The target is a bacterial YCII-related domain-containing protein: MFIVSITYTAPLEAIDAALPDHVAFLDRHYAAGVFIASGRKVPRTGGVILAAAASREALSALLAEDPFSRKGLATYQVEEFIPSKSSPDIRKFFDAGK

The starting nanobody, numbered sequentially along its chain, is: QVQLQESGGGLVQPGGSLRLSCAASGFTFSSYLMYWVRQAPEKGLEWVSTINGDGSYTYYKDSVKGRFTVSRDNAKNTLYLQMNSLKPEDAAQYYCAKHGPGFTLESGQLGSRGQGTQVTVSS

Modelled complex:
Amino acid sequence: MFIVSITYTAPLEAIDAALPDHVAFLDRHYAAGVFIASGRKVPRTGGVILAAAASREALSALLAEDPFSRKGLATYQVEEFIPSKSSPDIRKFFDAGK
Amino acid sequence: QVQLQESGGGLVQPGGSLRLSCAASGFTFSSYLMYWVRQAPEKGLEWVSTINGDGSYTYYKDSVKGRFTVSRDNAKNTLYLQMNSLKPEDAAQYYCAKHGPGFTLESGQLGSRGQGTQVTVSS
Repeated sequence: MFIVSITYTAPLEAIDAALPDHVAFLDRHYAAGVFIASGRKVPRTGGVILAAAASREALSALLAEDPFSRKGLATYQVEEFIPSKSSPDIRKFFDAGK
Repeated sequence: QVQLQESGGGLVQPGGSLRLSCAASGFTFSSYLMYWVRQAPEKGLEWVSTINGDGSYTYYKDSVKGRFTVSRDNAKNTLYLQMNSLKPEDAAQYYCAKHGPGFTLESGQLGSRGQGTQVTVSS
């Protein structure tokens, strides 16, 4: 499992302009079961994605498709973790990936 | 108990084709992301392809895009890898793997996997 930390490197106006395409990117990978959850950072400096990718390489290839990455609007930091514990209600998302 | 059994490997010439199969049992196959991974001699495990539960999304390592096709038949609990235009660099032991909470190539935790199937590419 991976935590992706997105940090914006462009003004929010440029981020907002690309946001619909970024949301479409997220929605494709939710439908695939690779993305589990995401959200905006507080303060609005970036975002966070929870992902069930096979490897750091697989995740990097997928993140390169993000409109924020293609347009050079953000940087990405990735942390891998093993989800050894969770609330019972969300356990299936860690076990199956969808 | 989860069981995965790979087959369809062999010896081919460069530019040749092989179709790998992975027979799955002991879990609800259609509910899981499935992976193809490979290991060449003296190398670590390398991700090759990912397919989601209903097969609607596929993902490939850049070096195999356009040459390899992953598919699944959920009625037969079987995962496939069609390998075309094979190169010497594709020679490896190929494994299928089921997604799970401990699965990662970097930690070496594949969860359940079979014995693999050998692909050899020789000129």

Every structure and every effect on binding described here is a computational prediction, not a measurement.

The first design, L33G in the binder's CDR1, is predicted to weaken binding sharply. In the starting nanobody, which is the parent, L33 rests against target G97 and shares a backbone hydrogen bond with target A96. The variant has no reliable placement on the target. Glycine can still make backbone bonds, so the likely costs are the missing side chain and a more flexible main chain.

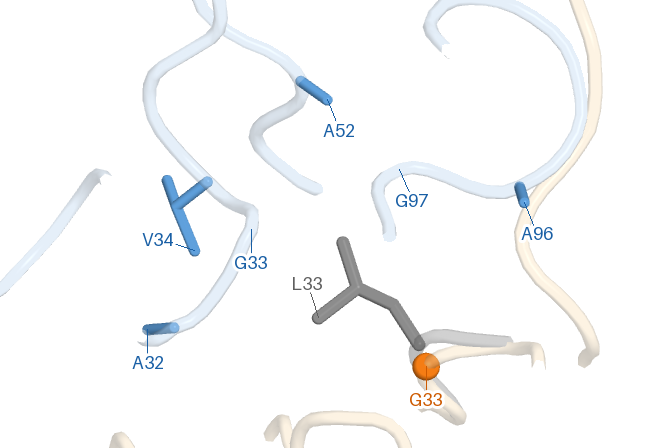
L33G, with the variant laid onto the parent's pose, showing the old side chain in gray, the new residue in orange and target residues, including A96 and G97, in blue. In every panel, a dashed line is a polar contact in that particular model; the text counts only contacts that most of the models share.

Y35H leaves the modelled interaction about as strong as the parent's and is not kept. The binder's tyrosine touches target A54 and hydrogen-bonds to the backbone of target A52. Histidine preserves only the A54 contact, and binder H99 also loses its links to target F94 and A96. In this pose, a smaller ring against A54 appears to be enough.

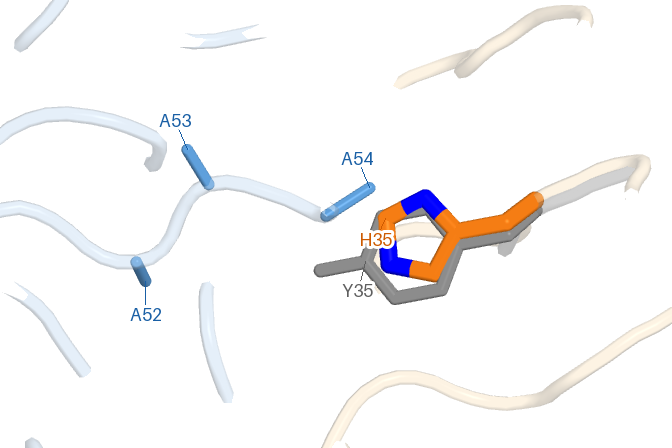
Y35H beside target A52, A53 and A54.

With T104N, in CDR3, the modelled interaction gets weaker. The parent's threonine hydrogen-bonds to target E80, while the variant cannot be positioned with confidence. Asparagine can also donate a hydrogen bond, so the reach or geometry of the threonine hydroxyl may matter more than polarity alone.

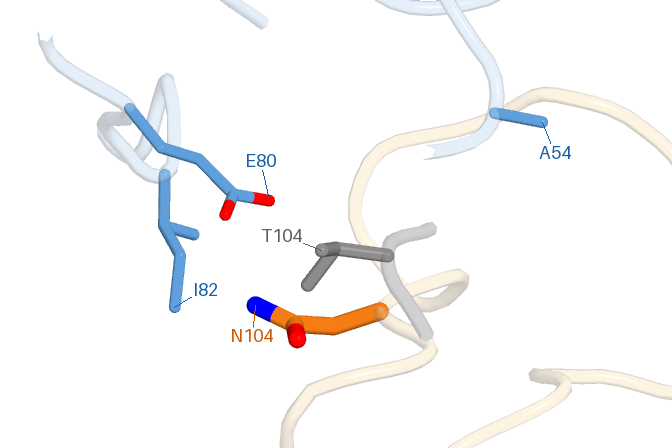
T104N with target A54, E80 and I82.

Y57L, in CDR2, is predicted to strengthen binding greatly. The tyrosine lies against target R28, A31 and A32, whereas leucine meets R28 and H29, and the nanobody shifts on the target. Binder Y35 now hydrogen-bonds to the backbone of target A54, and binder W47 and Y59 both reach target A61. In exchange, binder Y32 and L33 give up their packing against target D95, A96 and G97. The smaller nonpolar side chain plausibly lets its neighbours settle more closely against the target's helices. This design becomes the parent.

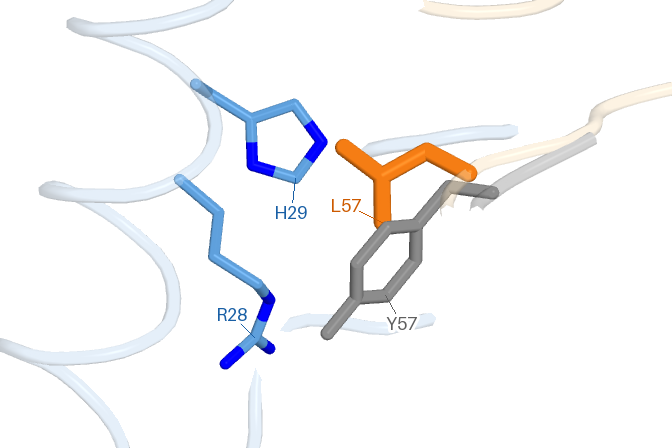
Y57L with target R28 and H29, the old binder laid onto the new pose.

Predicted binding becomes much weaker with H99Q. In the new parent, this CDR3 histidine sits against target G33 and A52 and hydrogen-bonds to the G33 backbone. No dependable pose emerges with glutamine, which suggests that a flexible amide cannot replace a flat ring that packs and bonds at once.

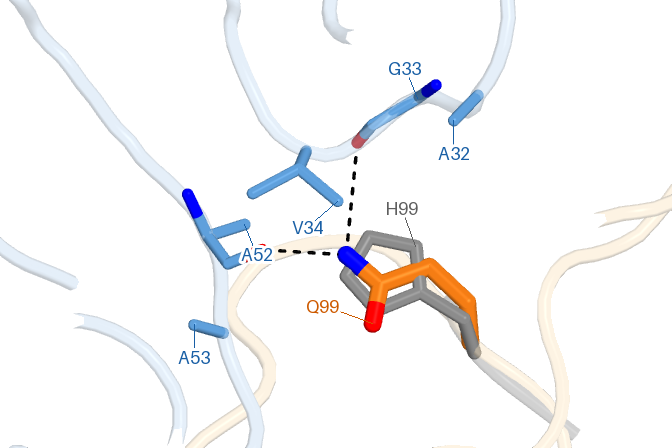
H99Q among target A32, G33, V34, A52 and A53.

The paired change Y59V/Q109L is predicted to weaken binding severely. Binder Y59, in CDR2, hydrogen-bonds to target H29 and lies along A61, L62 and E65 of a target helix, while binder Q109, in CDR3, only grazes target A96. The variant's placement is uncertain. Losing the tyrosine is the likelier cause, since valine has neither its reach nor its hydroxyl, but this design does not separate the changes.

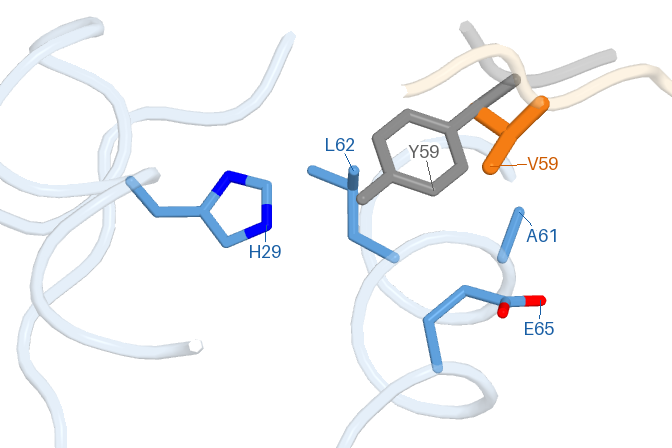
Y59V with target H29, A61, L62 and E65.

Under Y35T/Y59H, the modelled interaction gets far weaker. Both binder tyrosines combine packing with a hydrogen bond, Y35 to the backbone of target A54 and Y59 to target H29. Their replacements are polar but shorter, and may be unable to span the same distances. No trustworthy pose is found, and the loss cannot be divided between the two positions.

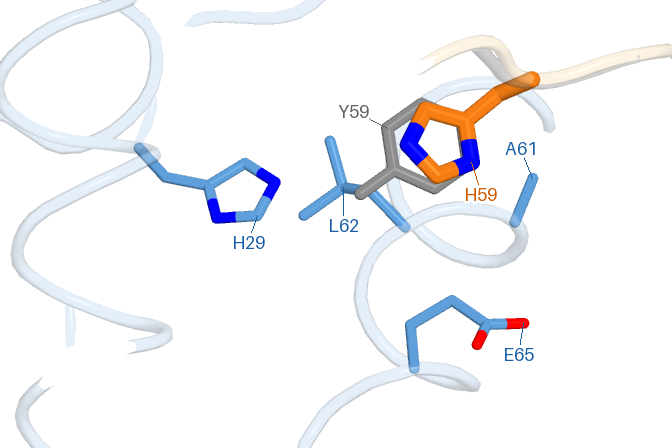
Y59H with target H29, A61, L62 and E65, the variant laid onto the parent's pose.

Y59A on its own is predicted to weaken binding by a wide margin. A methyl group can neither bond to target H29 nor cover the helix surface at target A61, L62 and E65, and the nanobody no longer has a well-defined position. This single change shows how heavily the modelled complex relies on the tyrosine side chain.

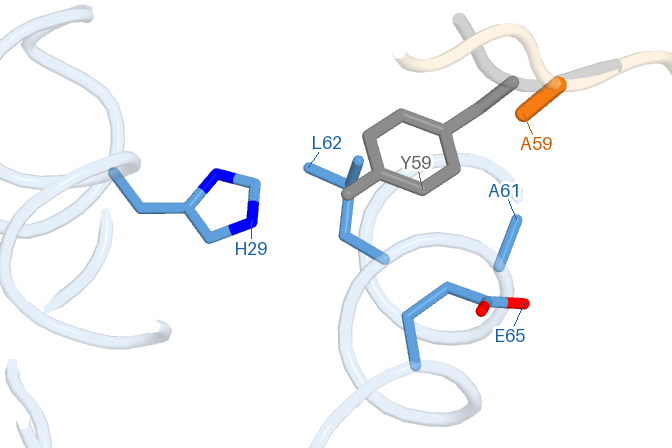
Y59A beside target H29, A61, L62 and E65.

Y59E also makes the modelled interaction much weaker, again with no reliable pose. Glutamate could in principle accept a hydrogen bond from target H29. However, it would put a negative charge beside the target's nonpolar A61 and L62 and acidic E65, a patch that probably suits a neutral ring better.

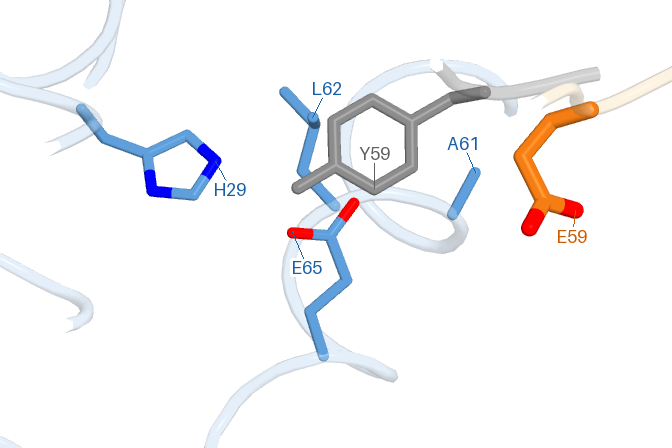
Y59E near target H29, A61, L62 and E65.

Y35H, now made on the parent carrying L57, is predicted to weaken binding greatly. Binder Y35 here touches target A54 and hydrogen-bonds to its backbone, and the histidine variant cannot be placed securely. The same change is about neutral in the starting nanobody, where the tyrosine bonds to target A52. The shifted pose seems to depend more on the tyrosine's reach, so tolerance in one pose need not carry over to another.

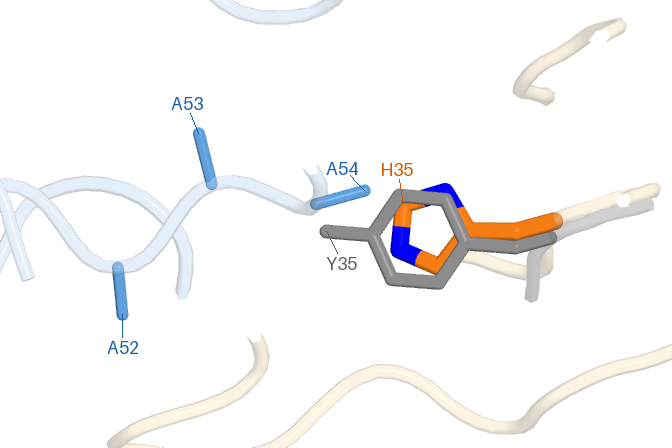
Y35H with target A52, A53 and A54.

With E106S, in CDR3, the modelled interaction gets stronger. The parent's glutamate lies against target E80, bringing two negative charges together. Serine hydrogen-bonds to E80 instead, and binder P101 gains contact with target F94. The benefit probably comes from exchanging a repulsive neighbour for a small, neutral donor. The change is carried forward alongside Y57L.

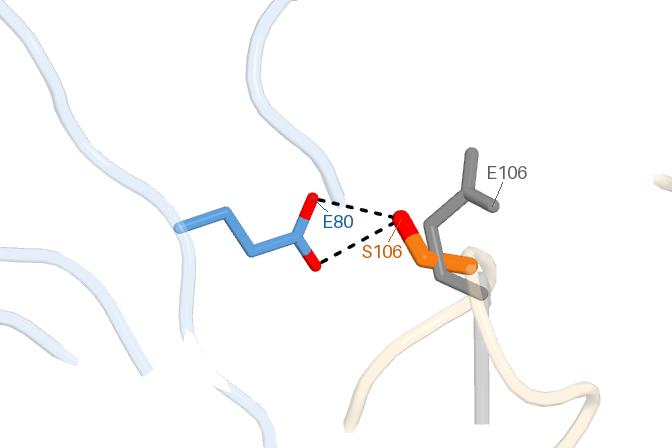
E106S beside target E80.

P101L/T104K is predicted to weaken binding sharply. Binder P101 contacts target K92, F93 and F94 and shares a backbone hydrogen bond with target A96, and of these leucine keeps only F93. Lysine at binder position 104 loses the threonine's bond to target E80 and finds no lasting partner, so an opposite charge does not guarantee a salt bridge. The bond from binder Y35 to target A54 also disappears. Either change, or both, could be responsible.

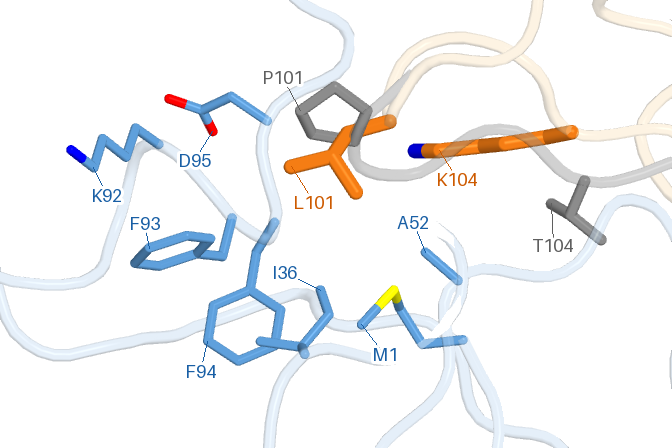
P101L/T104K with target residues including K92, F93, F94 and D95.

The modelled interaction gets far weaker with L57T. Threonine touches target A32 in place of R28 and H29, and the pose shifts. Binder Y32 and L33 return to target A96 and G97, while binder Y35 loses its bond to target A54 and binder W47 leaves target E57 and A61. Binder E46 also comes near the like-charged target E57. This partly restores the starting arrangement, suggesting that a short polar side chain cannot hold the pose that leucine supports.

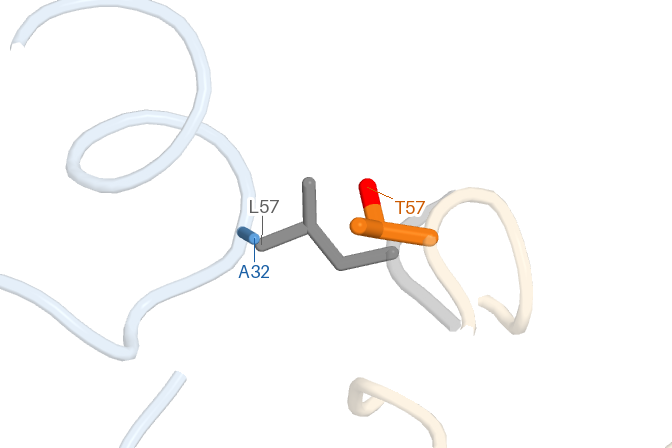
L57T with target A32, the old binder laid onto the new pose.

Combining L57Y/P101R is predicted to weaken binding greatly. The restored tyrosine touches and hydrogen-bonds to target R28 but lacks leucine's contact with H29. Arginine bonds to the backbone of target K92 and keeps F93, without proline's links to F94 and A96. Binder K61 gains packing against target E57, while binder Y35 loses its bond to target A54. The new polar contacts apparently do not make up for the losses, though neither change is isolated here.

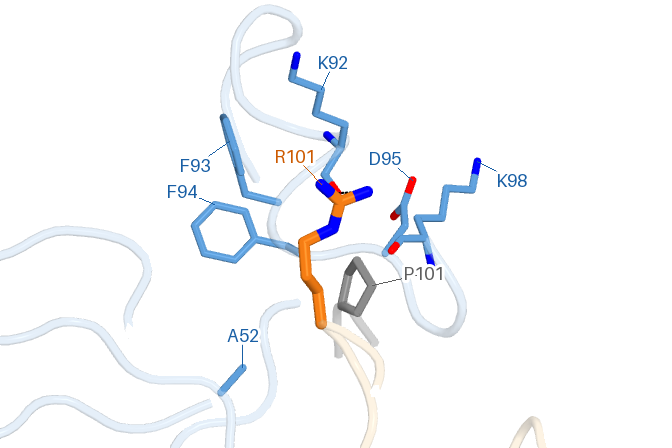
P101R with target residues including K92, F93, F94 and D95.

L33I/F103L makes the modelled interaction weaker. Locally, little is lost: binder I33 rests on target A32, which leucine only brushes, and binder L103 keeps the phenylalanine's contact with target A54. Elsewhere, binder L105 gains target S55, but binder Y35 and T104 lose their hydrogen bonds to target A54 and E80, and binder L57 leaves target R28. Conservative changes can evidently disturb other parts of the interface, although the contacts do not reveal which one does so.

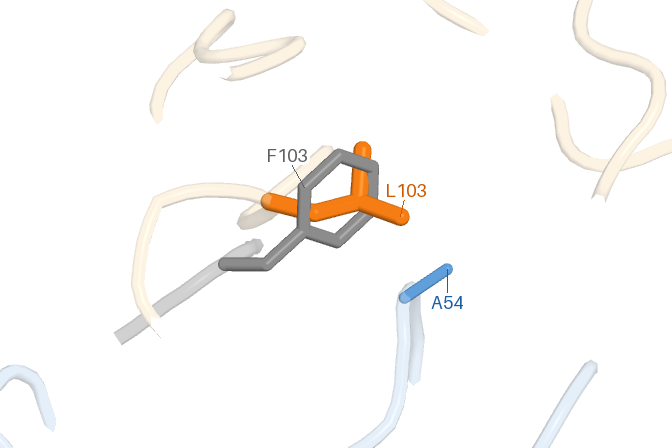
F103L beside target A54.

P101I/G102L, in CDR3, is predicted to strengthen binding. Isoleucine gives up proline's contact with target K92 and its backbone bond to A96, but holds both F93 and F94 and adds G97. Binder G102 only skims the target, whereas leucine there fits against target P83 and F94. Fuller nonpolar cover of this aromatic patch is a plausible explanation, with the credit belonging to the pair. Both changes join the parent.

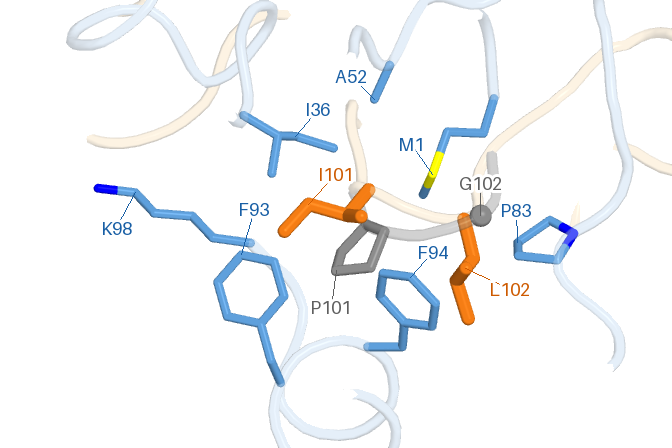
P101I/G102L with target residues including M1, P83, F93 and F94.

With Y59N, the modelled interaction gets weaker. Asparagine retains target A61 and makes a hydrogen bond to target E65, but lacks the tyrosine's bond to H29 and its contact with L62. A new polar partner does not appear to compensate for a ring that bridges two target helices, in keeping with the other replacements at this position.

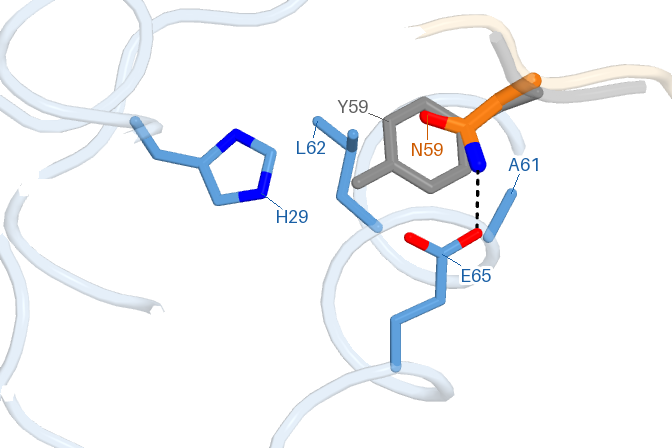
Y59N with target H29, A61, L62 and E65.

L105R is predicted to weaken binding. The parent's CDR3 leucine lies against target A54, and their backbones share a hydrogen bond. Arginine makes only glancing contact with target I82, and the pose shifts. Binder F103 moves from target A54 to P83, S84 and K85, and binder T104 and S106 both lose their bonds to target E80. A long, charged side chain seems poorly suited to anchoring the loop on a small nonpolar surface.

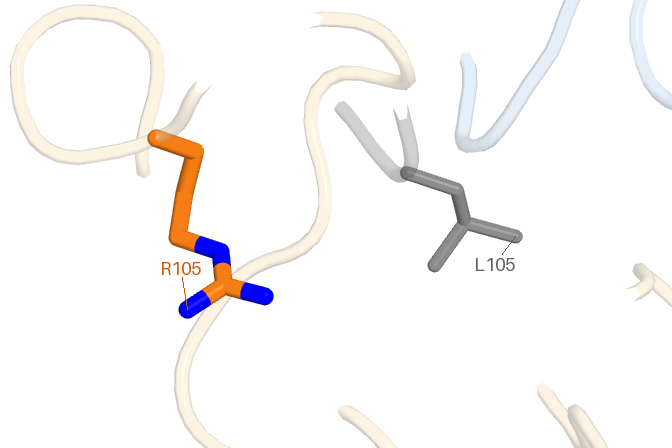
L105R, with the old binder laid onto the new pose and no target residue close enough to be drawn.

Y32H leaves predicted binding essentially unchanged, and the parent is retained. This CDR1 tyrosine has only a marginal contact with target K98, and histidine has no persistent one. The position lies at the edge of the current interface, where there is probably little to gain or lose.

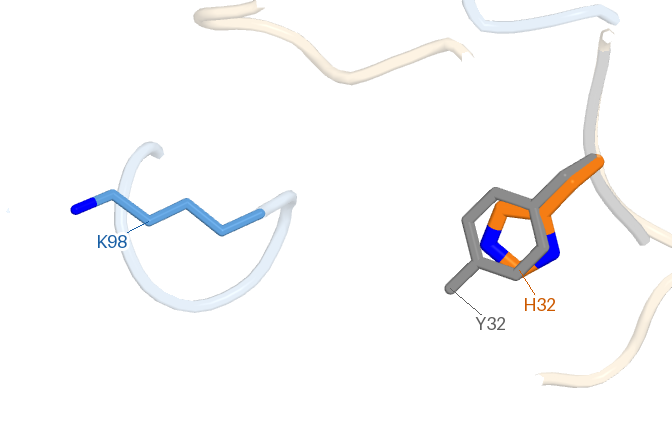
Y32H near target K98.

The best design overall is Y57L/P101I/G102L/E106S, which has a confidently modelled interface and is predicted to bind much more strongly than the starting nanobody. Its sequence is: QVQLQESGGGLVQPGGSLRLSCAASGFTFSSYLMYWVRQAPEKGLEWVSTINGDGSLTYYKDSVKGRFTVSRDNAKNTLYLQMNSLKPEDAAQYYCAKHGILFTLSSGQLGSRGQGTQVTVSS

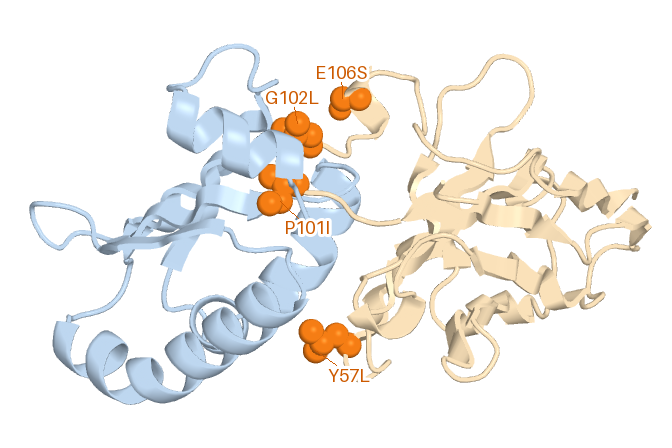
The final complex, with the target in pale blue, the binder in pale orange and the side chains that differ from the start as orange spheres.

Along the target's helices, the predictions favor a medium-sized nonpolar residue, leucine, at binder position 57 against target R28 and H29. They also favor tyrosine at binder position 59, bonding to target H29 while covering A61 and L62. The binder's framework residues W47 and K61 add packing and a salt bridge to target E57, though neither is varied. Binder Y35 and H99 supply rings that both pack and hydrogen-bond to the target backbone, at A54 and G33 respectively.

Further along CDR3, the predictions favor nonpolar side chains over nonpolar surface: the binder pair I101 and L102 against target P83, F93 and F94, and binder F103 and L105 around target A54. The acidic target E80 is best met by small hydroxyl donors, binder T104 and S106.

On the binder, the predictions argue against an acidic residue at 106, arginine at 105, asparagine at 104, tyrosine or threonine at 57 and, at least in the starting pose, glycine at 33. Once L57 is in place, they favor keeping Y35, Y59 and H99, since every design that then replaces one of them is predicted to bind more weakly.